# Substitutions in a nanobody designed against an MbtH domain protein

The target was a bacterial MbtH domain-containing protein.

Target sequence: MSWGDETTVFDVVINHEEQYSIWPSYKPIPEGWRAVGRQGPKAECLAYIDEVWTDMRPLSLRRAMEAREAGGDAPAAQ

Starting nanobody, numbered sequentially along the chain: QVQLAESGGGLVQPGGSLRLSCSASGGAFGNFRVGWYRQAPGKQRELVASIVGLGIELTNYADSVKGRFTISRDNVEKRVYLEMNNLKPEDTAVYYCNARAGRRDYWGQGTQVTVSS

This is the structural model for those sequences.
Amino acid sequence: MSWGDETTVFDVVINHEEQYSIWPSYKPIPEGWRAVGRQGPKAECLAYIDEVWTDMRPLSLRRAMEAREAGGDAPAAQ
Amino acid sequence: QVQLAESGGGLVQPGGSLRLSCSASGGAFGNFRVGWYRQAPGKQRELVASIVGLGIELTNYADSVKGRFTISRDNVEKRVYLEMNNLKPEDTAVYYCNARAGRRDYWGQGTQVTVSS
Repeated sequence: MSWGDETTVFDVVINHEEQYSIWPSYKPIPEGWRAVGRQGPKAECLAYIDEVWTDMRPLSLRRAMEAREAGGDAPAAQ
Repeated sequence: QVQLAESGGGLVQPGGSLRLSCSASGGAFGNFRVGWYRQAPGKQRELVASIVGLGIELTNYADSVKGRFTISRDNVEKRVYLEMNNLKPEDTAVYYCNARAGRRDYWGQGTQVTVSS
């Protein structure tokens, strides 16, 4: 018998920095986050995130590094 | 490679408290999913508590420990904690820290918790 909320349906959610999490579907999604359209048992949502979230850097940092490589004002080292 | 090390286990009387700590070292890893598992003699390893997420975090607890145990973490120092209160003999087990980064799970060596009068 596993433990936790196996019967709870979760949303996969994402924020403006392209960071992922899960959230119970019966609760309002917190401000700053939105559903990506994937829903299901906890294990399935976590497996989805494992597959799609390959660059865990916040989007703002990623953009800064890309701008530096293109000759922009990026603060990050290359 | 990520290396995990648990501490804080020991012998305690029923009703007592312990605080487990897990430290991480080594190469880069994401802290998207961290948790505590335990394994009692003759039983399968079971989830005790977990934290999922990096910006918005959800905690989950086994029914047997809800209200008595609290998981927390410090992402700057890469530590995970388990506060255990009102301990019972059935909490006796080896407790393992777990962290998942991408598709890889990392485990500590375990720390023994024994609750006995």

All structures and effects described here were computed from models of the binding interface, and none was measured.

1. R33T in CDR1 and I56E in CDR2 were predicted to be damaging relative to the starting nanobody, which served as the reference. They removed a positive charge and made a hydrophobic side chain acidic. Neither design docked convincingly, so contacts could not explain the difference.

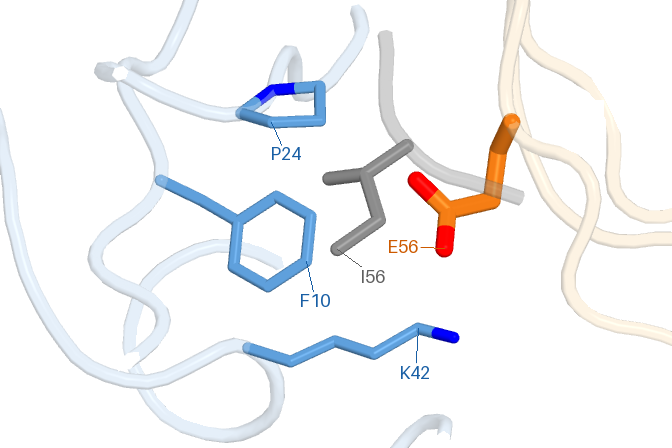
I56E near target F10, P24 and K42, with the old binder overlaid on the new pose (old side chain gray, new orange, target residues blue). Each close-up shows one of several predicted models, with close polar atoms joined by dashes; the text follows the consensus of the predictions, so the two can differ.

2. G30F in CDR1 with R100F in CDR3 was predicted to weaken binding. Aromatic rings offer broad surfaces for packing, but adding two produced no reliable pose, and the reference was kept.

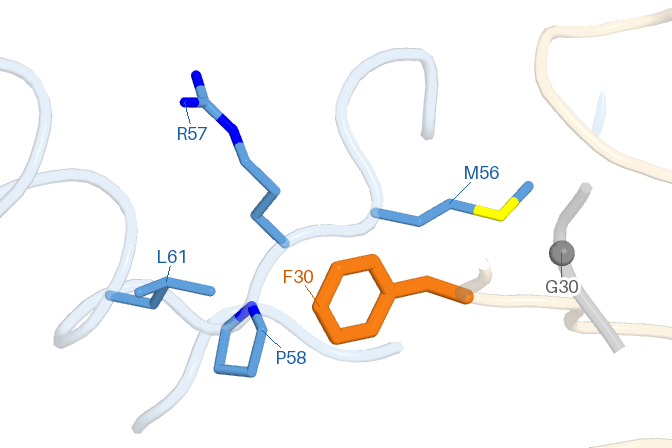
G30F beside target M56, R57, P58 and L61.

3. The pair L58M (CDR2) and R100K (CDR3) was predicted to be harmful. Both substitutions were conservative, one staying hydrophobic and the other positive, and the nanobody's placement remained uncertain.

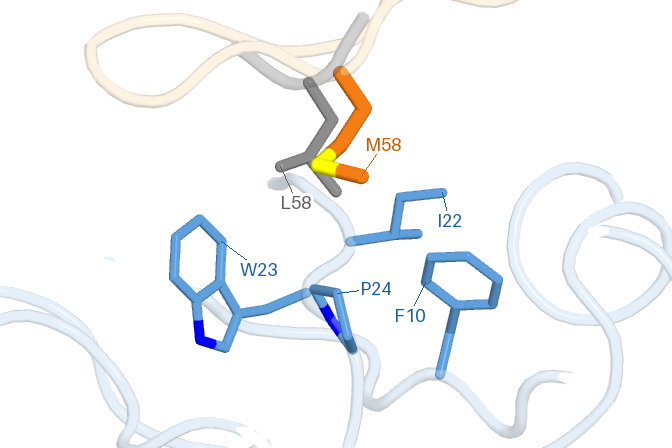
L58M with target F10, I22, W23 and P24.

4. Introducing L54S and G55H into CDR2 was predicted to destabilize the complex. The loop exchanged a leucine and a flexible glycine for polar residues, again without settling on the target.

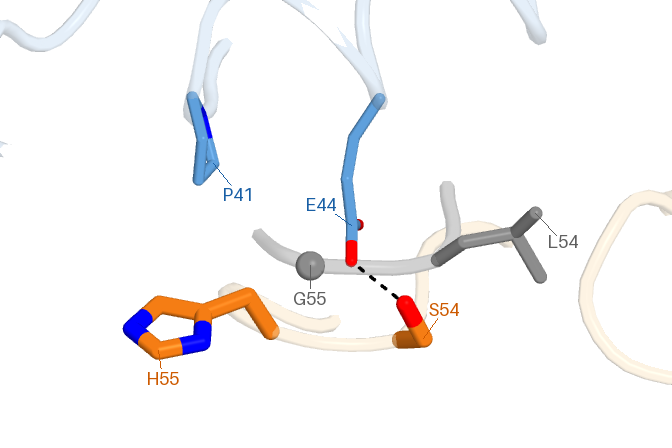
L54S and G55H near target P41 and E44, with the old binder overlaid on the new pose.

5. With I56F in CDR2 and R104D in CDR3, the nanobody was predicted to bind more weakly. A larger hydrophobic side chain came with a charge reversal, and no dependable model showed which mattered.

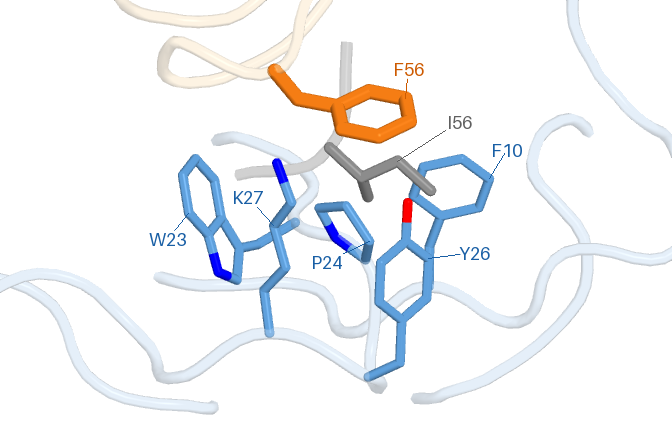
I56F near target F10, W23, P24, Y26 and K27, with the old binder overlaid on the new pose.

6. V34S in CDR1, together with I56F, was predicted to be tolerated, leaving binding about unchanged. This time contacts emerged: binder F56 lay against target W23 and P24, ring-shaped residues that suit an aromatic partner, while binder S34 made no consistent contact. The starting design remained the reference.

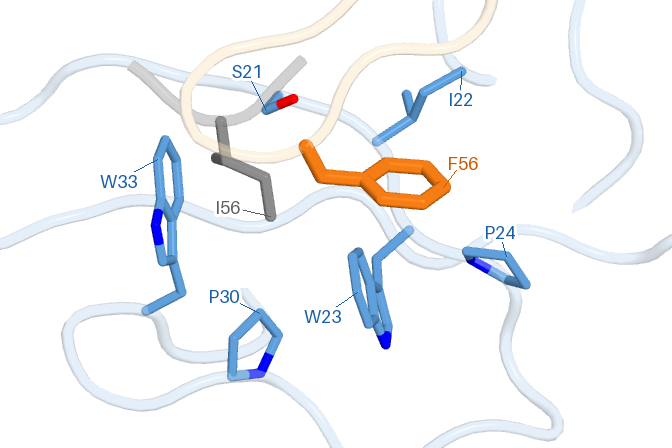
I56F among target S21, I22, W23, P24, P30 and W33.

7. Combining R33N in CDR1 with G53L, L54E and L58Y in CDR2 was predicted to be damaging. Size and charge changed at several places at once, and the docking was too uncertain to suggest a cause.

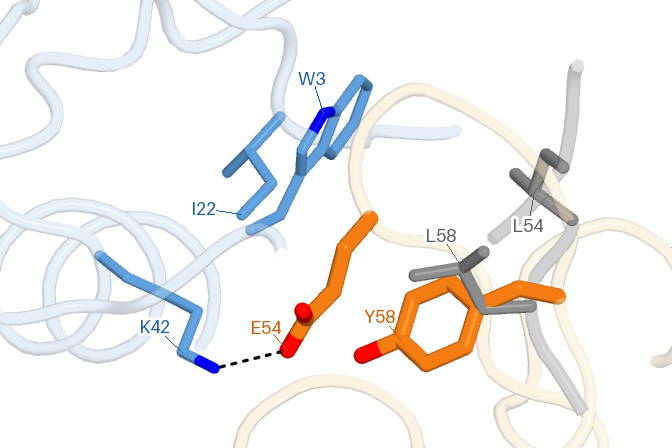
L54E and L58Y near target W3, I22 and K42, with the old binder overlaid on the new pose.

8. Weaker binding was predicted for R33M with R100A. These stripped a positive charge from each of CDR1 and CDR3, but no trustworthy pose tied the loss to a particular interaction.

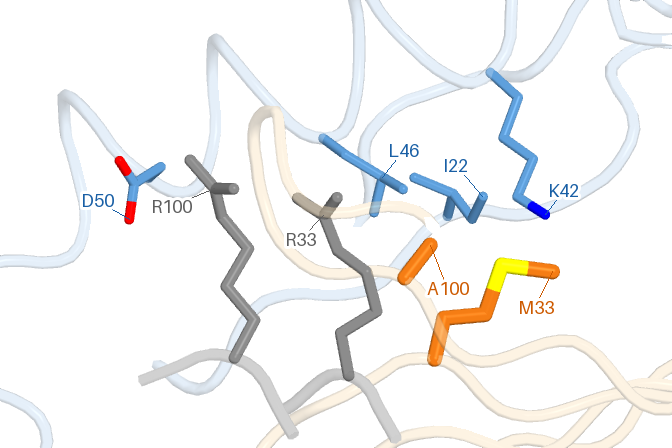
R33M and R100A with target I22, K42, L46 and D50.

9. The CDR3 substitutions G102H and R103Q were predicted to be harmful. The loop lost a glycine's flexibility and an arginine's charge, and the binding mode stayed unresolved.

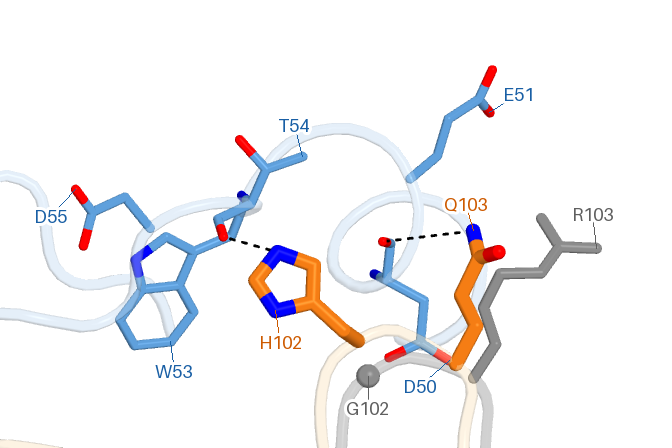
G102H and R103Q near target D50, E51, W53, T54 and D55.

10. G55L in CDR2 with A101F in CDR3 was predicted to be advantageous, and the variant became the reference. It adopted a defined pose where the starting design had none. Binder L55 nestled against target W23, P30 and W33, and its backbone hydrogen-bonded to S21 in a target strand. Binder F101 covered the target loop residues W53, T54, D55 and M56. Replacing two tiny residues with hydrophobic ones probably anchored the nanobody at two tryptophan-containing patches, although their separate contributions were unknown.

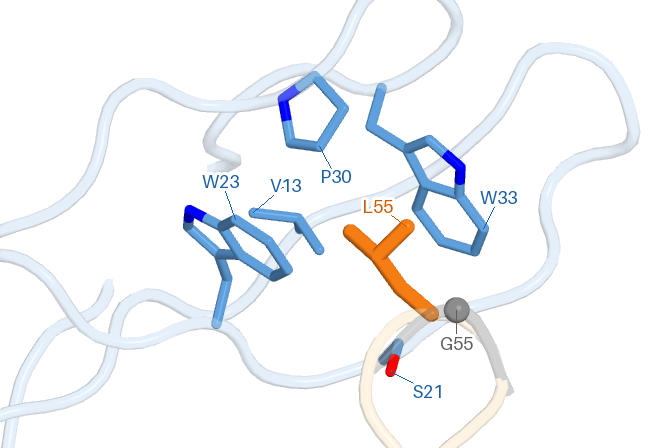
G55L among target V13, S21, W23, P30 and W33, with the old binder overlaid on the new pose.

11. R33Q in CDR1, with F101K, G102R and R103K in CDR3, was predicted to be severely damaging. In the reference, binder R33 formed a salt bridge with target D50, F101 rested on the target's W53–M56 loop, and G102 and R103 only grazed the surface near that aspartate. The variant had no reliable pose. Glutamine cannot form a salt bridge and lysine is a poor replacement for a packed ring, so either loss may have contributed.

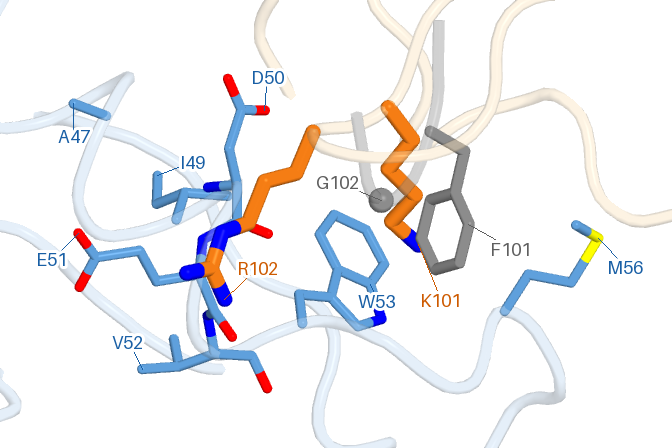
F101K and G102R near target A47, I49, D50, E51, V52, W53 and M56, with the variant overlaid on the earlier pose.

12. L54G and L55Y in CDR2, with F101A and D105S in CDR3, were predicted to destabilize the complex greatly. Both binder leucines had made backbone hydrogen bonds to target S21, with L54 also leaning on target W53, whereas binder D105 had no lasting contact. The defined pose disappeared. Truncating binder residues 54 and 101 plausibly uncovered target W53, and tyrosine may have fitted poorly between target W23 and W33. The reference stood.

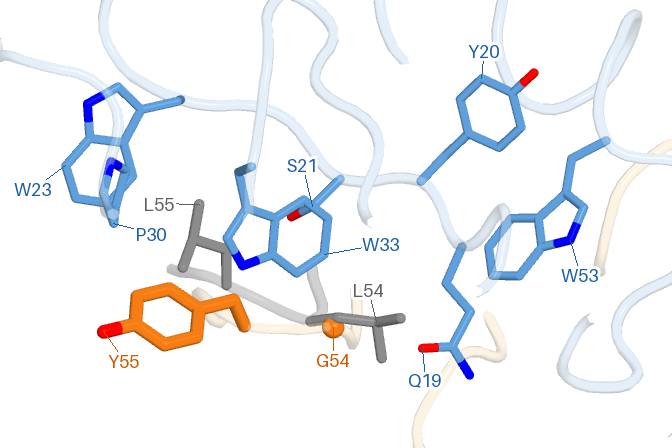
L55Y and L54G with target Q19, Y20, S21, W23, P30, W33 and W53.

13. A nanobody carrying A28D (CDR1), V52P and L55I (CDR2), and R100K (CDR3) was predicted to bind much more weakly. Previously, binder A28 had brushed target M56, V52 had packed against target L46, and R100 had paired with target D50. No convincing pose survived. Proline restricts the backbone and isoleucine branches close to it, so either might have disturbed the CDR2 hydrogen bonds to target S21, but the four effects could not be separated.

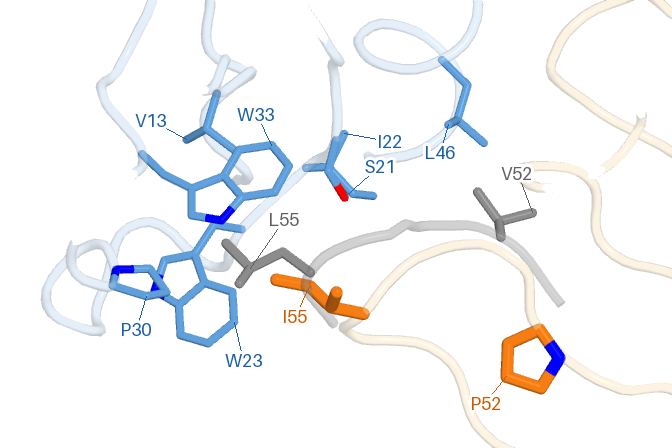
L55I and V52P with target V13, S21, I22, W23, P30, W33 and L46.

14. A28W and G30I, both in CDR1, were predicted to be helpful and were carried into a new reference. Where alanine had scarcely reached target M56, binder W28 hydrogen-bonded to that residue's backbone and spread across target M56, R57, P58 and L61. Binder I30 met target Q19, W53 and M56, where glycine had made no regular contact. Elsewhere, binder I56 gained packing with target I22, and binder F32 left target S21. The pair probably helped by burying more of the nonpolar surface around target M56.

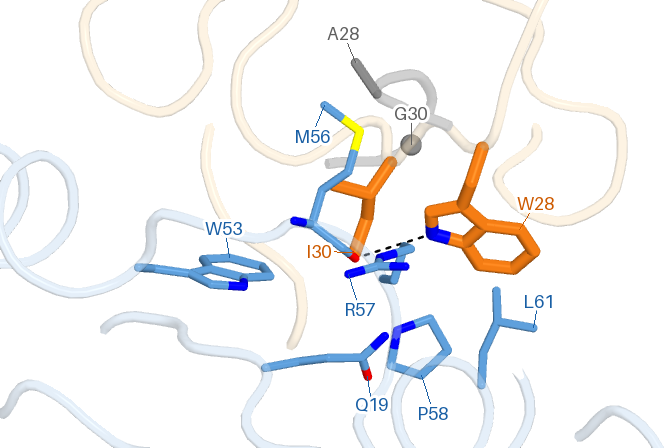
A28W and G30I against target Q19, W53, M56, R57, P58 and L61, with the old binder overlaid on the new pose.

15. I30D in CDR1 with R103Q in CDR3 was predicted to be harmful, so the reference was retained. Binder D30 still touched target W53 but lost Q19 and M56, and neighboring binder F29 also parted from target M56. Binder Q103 had no stable contact, whereas arginine had formed a salt bridge with target E51. A carboxylate beside a hydrophobic patch and the missing ion pair were both plausible costs.

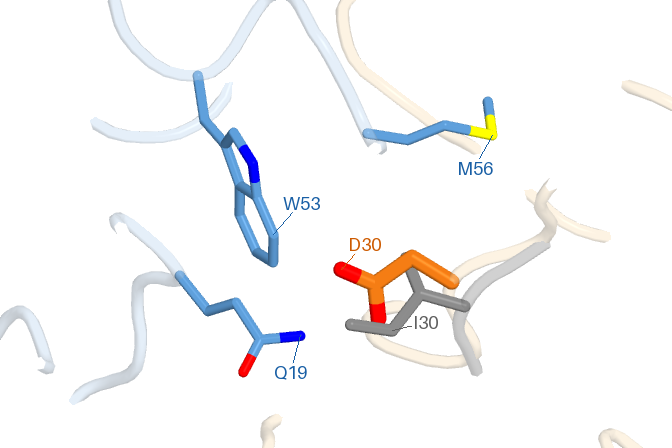
I30D beside target Q19, W53 and M56.

16. N31F, R33K and V34G in CDR1, with D105S in CDR3, were predicted to stabilize the complex, and this design became the reference. Binder K33 preserved the salt bridge to D50 on a target helix but gave up arginine's packing against target L46. The other three positions had no persistent target contact before or after, and binder I30 lost its packing with target W53. These contacts did not explain the gain, which may have arisen indirectly through loop shape.

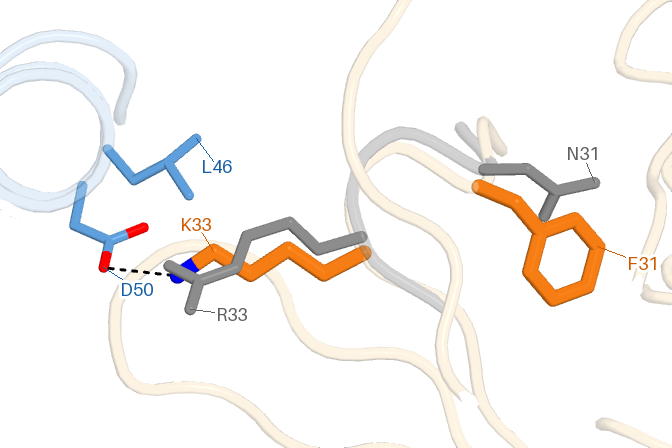
R33K and N31F with target L46 and D50.

17. F29H and I30V in CDR1, L58Y in CDR2 and F101L in CDR3 were together predicted to be highly damaging. Binder H29 shifted from target M56 to P58, V30 only skimmed target Q19, W53 and M56, and L101 lost target D55. Binder Y58 kept target K42 but traded W3 and F10 for S2 and I22. Although binder L55 gained packing on target S21, L54 lost its hydrogen bond there, and W28 withdrew from target R57 and L61. Smaller side chains around target M56 probably loosened the fit, with the tyrosine a possible further cause.

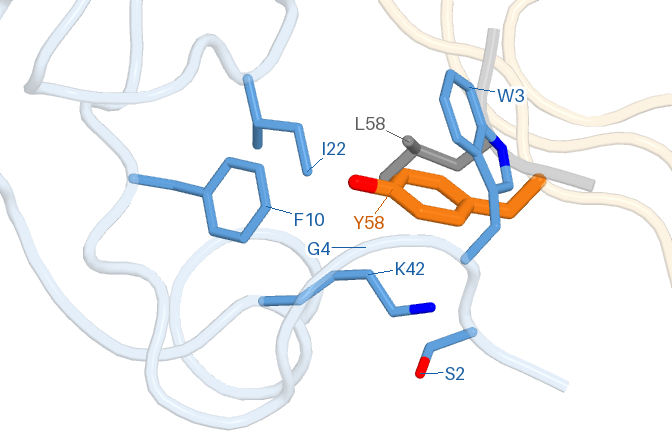
L58Y among target S2, W3, G4, F10, I22 and K42.

The best design came from step 16 and carried A28W, G30I, N31F, R33K, V34G, G55L, A101F and D105S. It was predicted to bind far more tightly than the starting nanobody, although its modelled interface was only moderately certain.

Final sequence: QVQLAESGGGLVQPGGSLRLSCSASGGWFIFFKGGWYRQAPGKQRELVASIVGLLIELTNYADSVKGRFTISRDNVEKRVYLEMNNLKPEDTAVYYCNARFGRRSYWGQGTQVTVSS

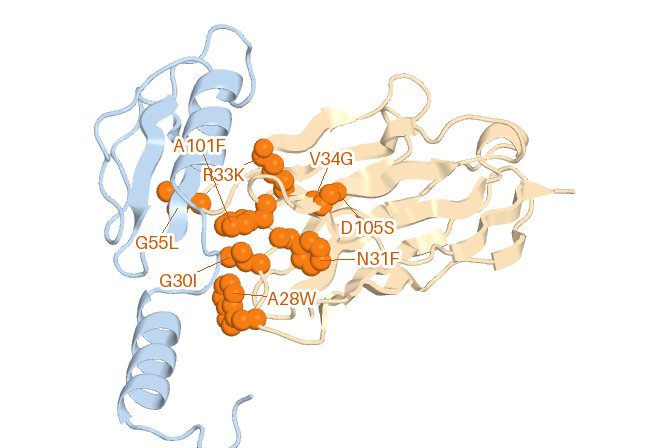
The final complex, with the target pale blue, the binder pale orange and side chains that differ from the start shown as orange spheres.

For this target, the predictions favored hydrophobic coverage of two regions. At the target loop from W53 to P58, they favored large aromatics at binder positions 28, 29 and 101 and isoleucine at 30, all converging on target M56. Along the target strand from Q19 to P24, they favored leucines at binder 54 and 55, with their backbones bonded to target S21 and L55 set against the target's tryptophans. Binder I56 and L58 extended this packing toward target W3 and F10. Between these regions, binder F32 and V52 covered target L46, and a positive side chain at binder 33 paired with target D50.

The predictions disfavored variants that shrank these hydrophobic side chains, placed charges at binder 30 or 101, or neutralized binder 33. Designs with tyrosine at binder 55 or 58, or proline at 52, also fared poorly. Because every step combined substitutions, these preferences remained inferences about groups of changes.